Designing a minibinder against a bacterial non-canonical purine NTP pyrophosphatase

The chemical problem here is how to cover a greasy surface with a polar rim. On this bacterial non-canonical purine NTP pyrophosphatase, the site includes Leu74, Phe77, Phe81, Phe84, Trp88, Phe89 and Leu97, next to charged side chains and exposed loop backbone. Burying hydrocarbon generally pays, while burying a polar group without a partner costs. The starting binder is a 64-residue design that presents a beta sheet to this surface.

Target sequence: MIKLIFVTGNQKKLEQAKQALSDYDIQLTNQKIETPEIQETDVKKIAEFSAKYAANAINKPVVVTDAGYYINALNGFPGPFIKFVNQWFKPEDLLRLMSGVTDRSVSSSVCVAYCEPNKEPVSFISDNQGILAEAPQGEGPTIDQLYIPNGYNSPIGTLDENERLTLWNMDCWKQLADYLTKQNSPALNNGV

Starting binder: RRRIRLSPDLTFEYDPEKNEMTFEIRNKETNLLYIIIIGGNELTIITIDDDDDVIDVVTSDRRR

All structures, and all judgments of whether a mutation helps, hurts or preserves binding, are computed rather than measured. Each round mutates the reference, meaning the best design so far. Mutations are always in the binder; residues numbered above 64 belong to the target, as do Gln39 and Thr41.

Round 1. Computationally, the binder carrying p.Ile36Phe + p.Asp56Asn binds far less favorably than the reference, so the starting design stays. On strand 4, Phe36 reaches the same Phe89 and Leu97 as isoleucine does, while binder Ile45 loses Leu97. On strand 6, neutral Asn56 gives up aspartate's salt bridge to Arg96 and finds no steady replacement. Crowding by the ring and the missing charge pair are both plausible costs.

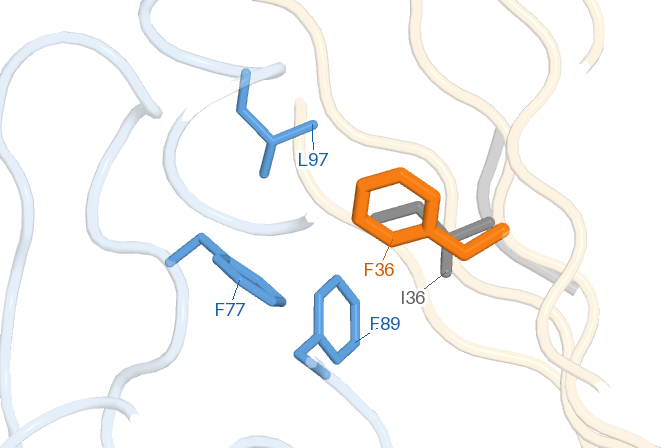
Binder p.Ile36Phe near target Phe77, Phe89 and Leu97, with the old side chain gray, the new one orange and target residues blue. Here and below, any dashes link polar atoms that lie close in one sampled model; a bond that most other predictions lack is treated as absent in the text.

Round 2. Model output for p.Leu10Phe + p.Ile38Leu shows improved binding, and this becomes the reference. Leu10 on strand 2 touches only Phe77, whereas phenylalanine spreads across Asn75, Gly76, Phe77, Pro78 and Phe81. A flat ring is well suited to lying against glycine, proline and other aromatics. Leu38 on strand 4 keeps isoleucine's contacts with Phe84 and Trp88, and binder Tyr34 loses its hydrogen bond to the Arg96 backbone. The ring looks the likelier source of the gain, though it is not tested alone.

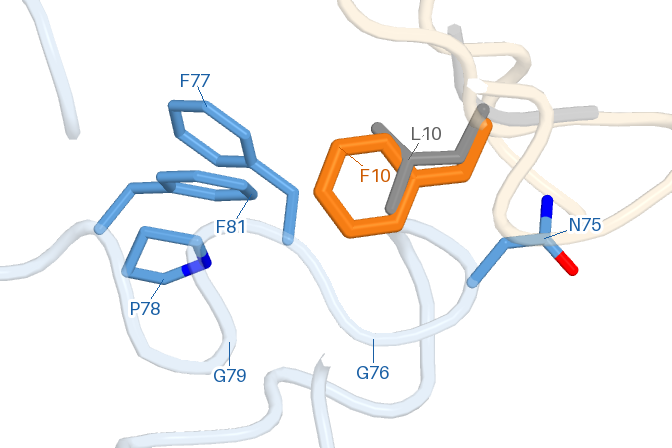
Binder p.Leu10Phe beside the target's Asn75 to Gly79 loop and Phe81.

Round 3. Our model suggests that p.Thr11Ile + p.Leu38Ile has little effect on target recognition, and the reference stands. Position 11 on strand 2 makes no lasting contact with either side chain. Ile38 holds Trp88 but lets go of Phe84, while binder Ile36 picks up Phe77. Either isomer seems acceptable at 38, which further points to Phe10 in round 2.

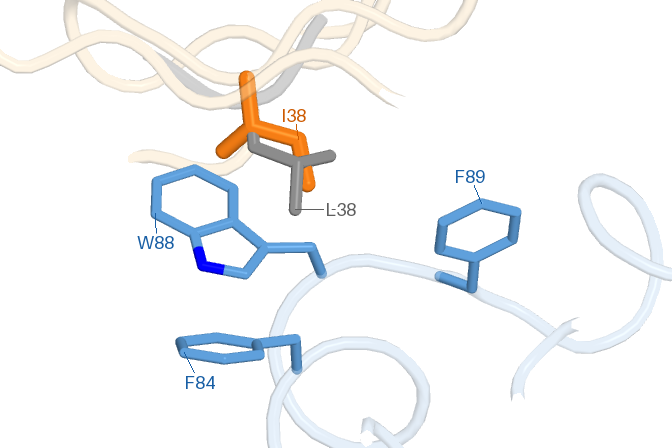
Binder p.Leu38Ile near target Phe84, Trp88 and Phe89.

Round 4. Predicted affinity following p.Arg26Gln + p.Glu42Asp turns out lower, so neither is kept. Position 26 on strand 3 hydrogen-bonds to Asn75 through its backbone, which glutamine preserves. Position 42 on strand 5 only grazes Trp88 with either acid. Binder Phe10 loses Asn75 and Tyr34 regains its bond to Arg96, but these small shifts do not clearly explain the drop.

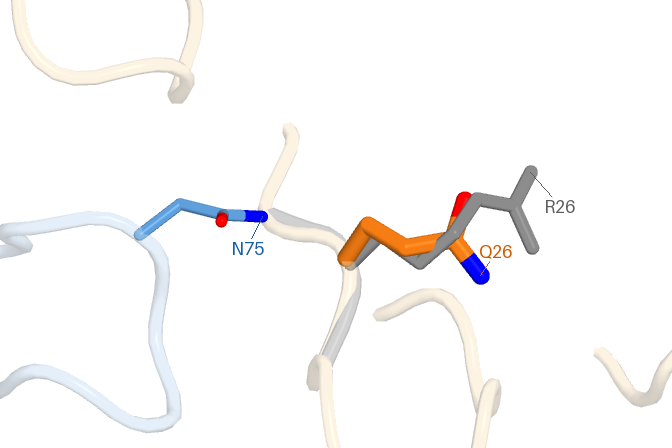
Binder p.Arg26Gln beside target Asn75.

Round 5. In the calculation, p.Tyr34Ile + p.Leu38Ser compares unfavorably with the reference and is dropped. Both sit on strand 4 and keep their partners, Leu97 for position 34 and Phe84 and Trp88 for position 38. Their binder neighbors rearrange: Ile36 trades Leu97 for Phe77 and Phe84, and Ile45 trades Asp93 for Phe89. Touching is not the same as covering, though. Small, polar serine probably shields those rings poorly, and isoleucine offers less surface than tyrosine.

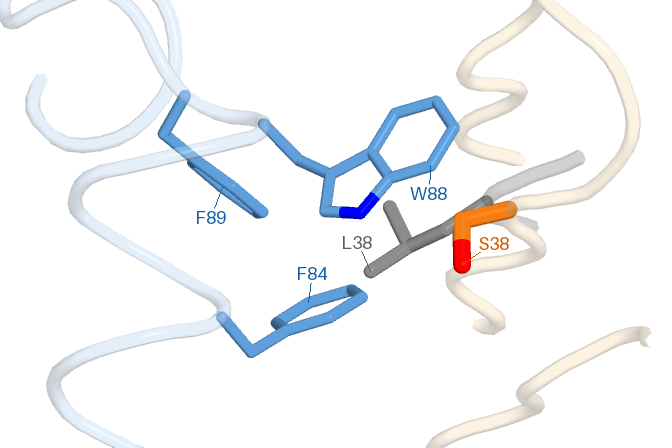
Binder p.Leu38Ser near target Phe84, Trp88 and Phe89.

Round 6. For p.Phe12Tyr + p.Arg63Val, the model returns essentially unaltered binding, leaving the reference in place. Tyr12 on strand 2 keeps Phe81 and adds target Thr41. In the C-terminal tail, Arg63 merely brushes Gln87, whereas valine makes a backbone hydrogen bond with it and lies against Trp88, Phe89 and Lys90. Binder Arg62 and Arg64 also gain bonds to Gln87, while Arg2 loses target Gln39. Ordering a flexible tail may cost about as much as the new contacts return.

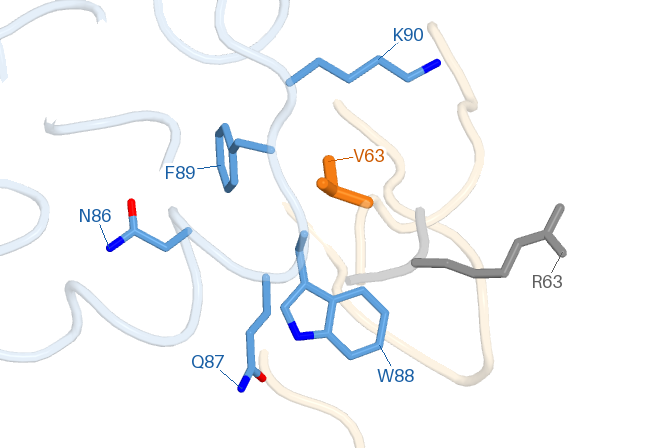
Binder p.Arg63Val beside target Asn86 to Lys90.

Round 7. The model suggests that p.Glu29Lys + p.Arg63Ile leaves recognition about the same, so neither is adopted. Glu29, in the loop after strand 3, rests on Val101 and Thr102 and hydrogen-bonds to the Thr102 side chain and the Thr102 and Asp103 backbone. Lysine gives up those bonds but forms a salt bridge with Asp103 and contacts Ala73 and Val101, so the charge reversal may simply swap one anchor for another. Ile63 settles along Gln87 to Lys90, much as valine does.

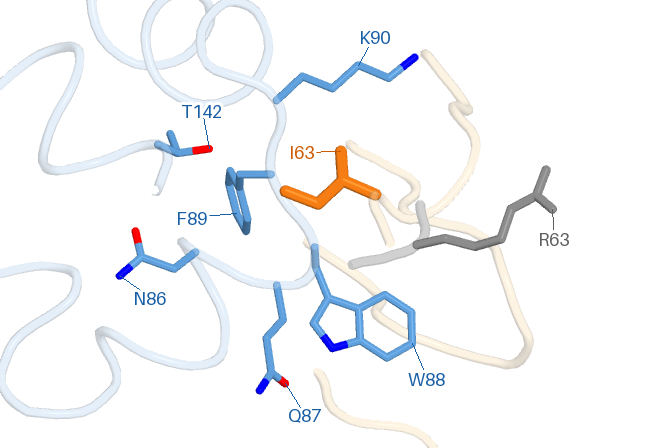
Binder p.Arg63Ile near target Asn86 to Lys90 and Thr142.

Round 8. Computed affinity after p.Phe10Tyr + p.Asp61Ser is about unchanged, and the reference carries on. Tyr10 still covers Asn75 through Pro78 and gains a hydrogen bond to the Pro78 backbone, but loses Phe81. Position 61 on strand 6 is marginal either way, skimming Lys90 and, as serine, Trp88 too. Either ring appears to suit position 10.

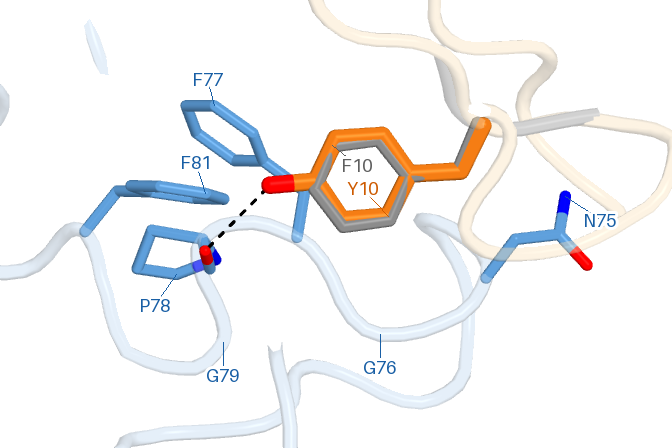
Binder p.Phe10Tyr beside the target's Asn75 to Gly79 loop and Phe81.

Round 9. Computationally, the binder with p.Glu29Ser + p.Tyr34Arg binds less well than the reference and is set aside. Ser29 retains only Val101, apparently too short to reach glutamate's hydrogen-bonding partners. Arg34 stays on Leu97 and bonds to the Arg96 and Leu97 backbone, but brings a positive charge to a partly greasy spot. Binder Leu38 also loses Phe84, and Ile45 loses Asp93. Either mutation could be responsible.

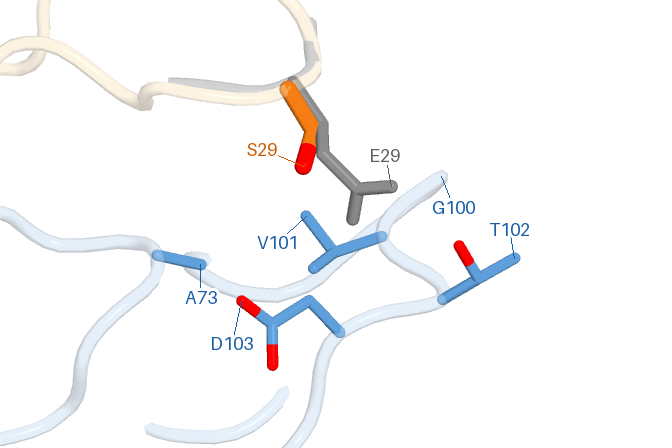
Binder p.Glu29Ser near target Ala73 and Gly100 to Asp103.

Round 10. Model output for p.Asn27Tyr + p.Arg63Ser shows severely impaired binding, and the pair is discarded. Asn27 on strand 3 tucks against Leu74 and hydrogen-bonds to the Leu97 backbone. Tyrosine does neither and meets Val101 instead, while binder Lys28, Leu38 and Ile45 each shed a contact. Ser63 has no steady partner, but Arg63 has little to lose in this reference. A bulky ring displacing a compact amide is therefore the likelier cause.

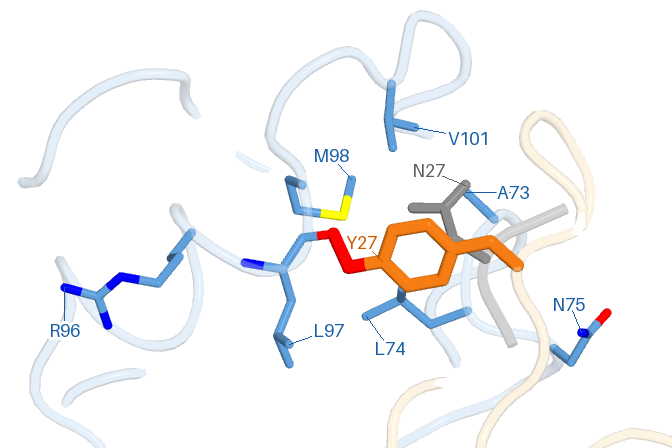
Binder p.Asn27Tyr near target Ala73 to Asn75, Arg96 to Met98 and Val101.

Round 11. Our model suggests that p.Lys28Tyr + p.Glu29Ala hinders recognition, so the reference is retained. Tyr28 keeps the loop's backbone bond with Ala73 and gains a hydrogen bond to Asp103, but loses lysine's bond to Asn72 and its contact with Asn75. Ala29, like serine, touches only Val101. Its lost polar contacts offer a reasonable explanation, although Tyr28 may contribute.

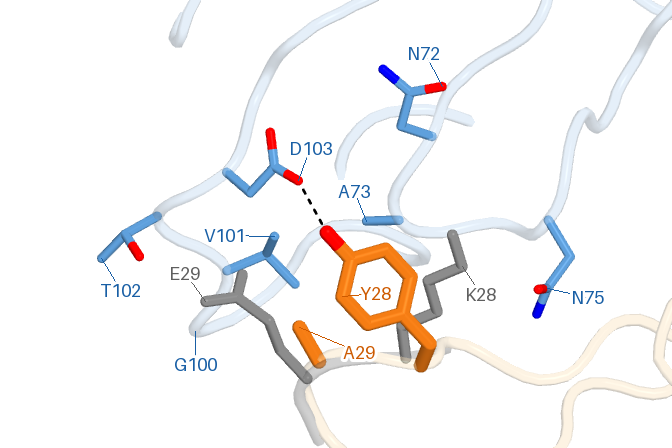
Binder p.Lys28Tyr + p.Glu29Ala near target Asn72, Ala73, Asn75 and Gly100 to Asp103.

Round 12. Modelled affinity following p.Asn27Leu + p.Ile45Glu comes out lower, and neither goes forward. Leucine keeps Leu74 but cannot hydrogen-bond to the Leu97 backbone, and neighboring binder Lys28 loses its bonds to Asn72 and Ala73. On strand 5, Ile45 lies across Asp93, Arg96 and Leu97. Glutamate exchanges that packing for a salt bridge with Arg96, at the price of sitting near negatively charged Asp93. Both changes plausibly hurt.

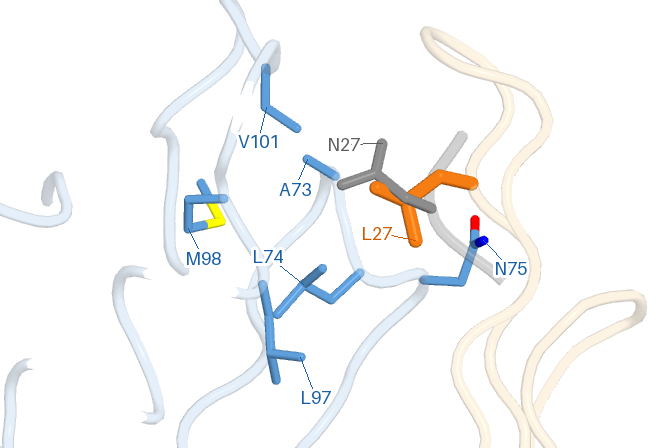
Binder p.Asn27Leu near target Ala73 to Asn75, Leu97, Met98 and Val101.

Round 13. In the calculation, p.Arg2Ile + p.Glu42Lys binds more favorably than the reference and replaces it. Ile2 on strand 1 contacts target Gln39 just as arginine does, and Lys42 only grazes Trp88. Binder Asp61 gains a backbone hydrogen bond with Lys90. Isoleucine's preference for strands or the shifted charge distribution might help, but contacts at the mutated positions do not explain the gain.

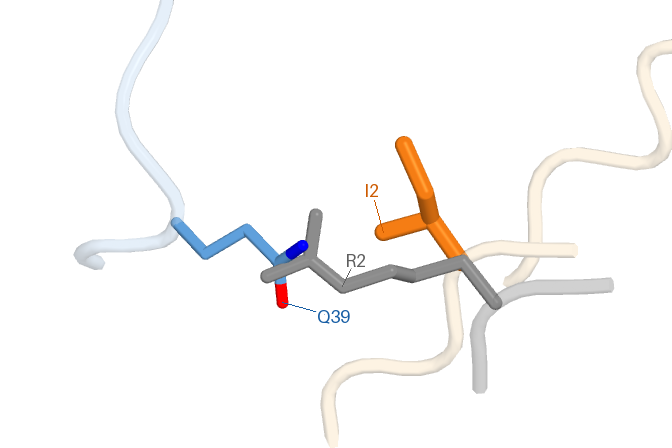
Binder p.Arg2Ile beside target Gln39.

Round 14. For p.Asp9Gly + p.Arg62Val, the model reports roughly unaltered binding, so the round 13 design stays. Glycine in the loop before strand 2 reduces aspartate's packing on Asn75 to a faint touch. In this reference, Arg62 simply leans on Trp88, which valine also manages. Binder Phe23 loses Phe84 and the tail loses bonds to Lys90 and Asn86, while Thr30 gains Gly100 and Tyr34 bonds to Arg96. Neither original side chain looks essential.

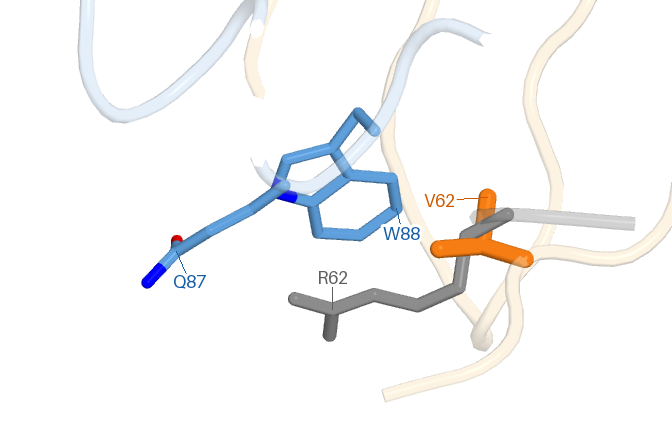
Binder p.Arg62Val near target Gln87 and Trp88.

Round 15. The model suggests that p.Phe23Gly + p.Ile36Leu greatly hinders recognition, and both are rejected. Phe23 on strand 3 sits among Phe77, Phe81 and Phe84, and glycine loses them all. Leu36 keeps Phe89 but not Leu97, and binder Phe10 slips off Asn75 and Pro78. Removing the central ring probably leaves a cavity, and glycine may also weaken the strand.

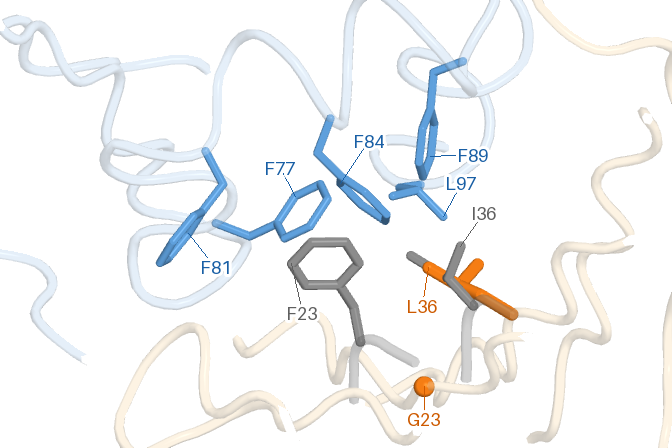
Binder p.Phe23Gly + p.Ile36Leu near target Phe77, Phe81, Phe84, Phe89 and Leu97.

Round 16. Predicted affinity after p.Ile25Gly + p.Leu43Arg is much lower, so the reference holds. Gly25 on strand 3 abandons isoleucine's packing on Leu74 and Phe77. On strand 5, Arg43 makes a salt bridge with Asp93 but gives up leucine's contacts with Trp88 and Phe89 and approaches positively charged Lys90. Contacts shift along the binder's first strands too. The charge pair seems poor compensation for so much lost hydrophobic cover.

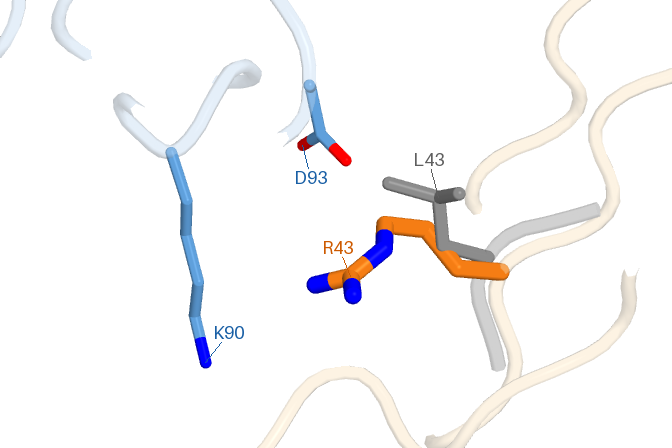
Binder p.Leu43Arg near target Lys90 and Asp93, with the old binder overlaid on the new pose.

Round 17. Computationally, the binder carrying p.Met21Ile + p.Arg62Ala binds comparably to the reference, which is kept. Met21 on strand 3 spans Phe84 and Trp88, while the shorter isoleucine reaches only Phe84. Even alanine at 62 still touches Trp88, supporting the idea that this position needs neither length nor charge.

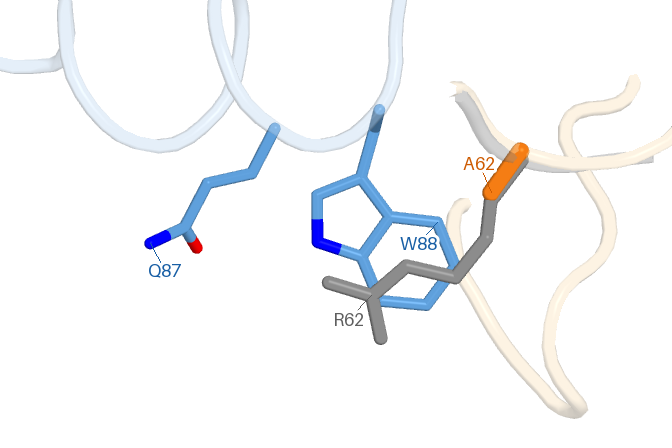
Binder p.Arg62Ala near target Gln87 and Trp88.

Round 18. Model output for p.Glu29Asp + p.Arg63Lys shows impaired binding, and neither is taken up. Asp29 preserves glutamate's hydrogen bonds but loses packing on Thr102 and puts its charge close to Asp103. Arg63 is well engaged in this reference, unlike in earlier rounds: it lies against Trp88, Phe89, Lys90 and Pro141 and hydrogen-bonds to Thr142 and the backbone of Asn86, Trp88 and Gly140. Lysine, lacking the multidentate guanidinium group, only skims Gln87. Both conservative-looking swaps may carry a cost.

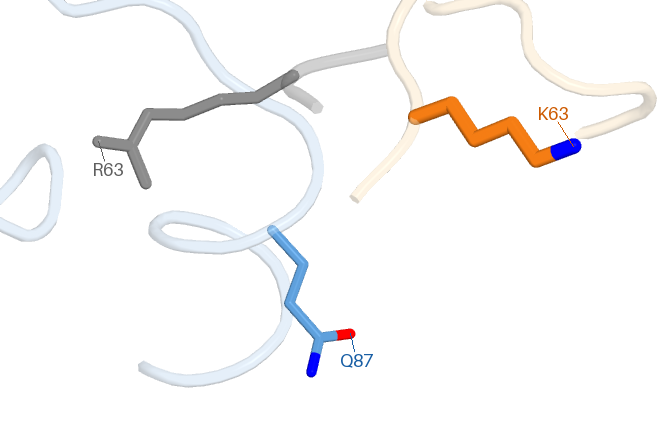
Binder p.Arg63Lys near target Gln87, with the old binder overlaid on the new pose.

The best design overall is the one from round 13, carrying p.Arg2Ile + p.Leu10Phe + p.Ile38Leu + p.Glu42Lys. It is predicted to bind better than the start, with a confidently modelled interface.

Final binder: RIRIRLSPDFTFEYDPEKNEMTFEIRNKETNLLYIIILGGNKLTIITIDDDDDVIDVVTSDRRR

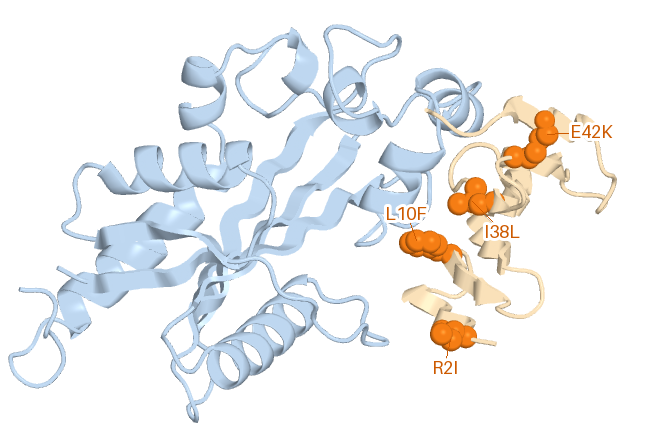
The whole final complex, with the target pale blue, the binder pale orange and the side chains that differ from the start as orange spheres.

So what does this target want? Since mutations come in pairs, each assignment is an inference. The predictions favor a continuous hydrophobic face on the binder: phenylalanine or tyrosine at 10 over the target's Asn75 to Pro78 loop, Phe23 in the aromatic cluster, and aliphatic side chains at 25, 36, 38, 43 and 45 covering Leu74, Phe77, Phe84, Trp88, Phe89 and Leu97. Tyr34 is worth keeping against Leu97.

At the rim, they favor polar binder residues with the right reach: compact Asn27 for the Leu97 backbone, Lys28 by Asn72, a long glutamate or lysine at 29 for Thr102 or Asp103, and probably Asp56 near Arg96. Ile2 and Lys42 are favored as a pair, as is Arg63 once the tail is engaged, while binder positions 9, 11, 61 and 62 look permissive. The predictions argue against glycine or serine in the hydrophobic face, bulky rings at 27 or 36, short side chains at 29, and trading hydrophobic packing for a salt bridge next to a like charge.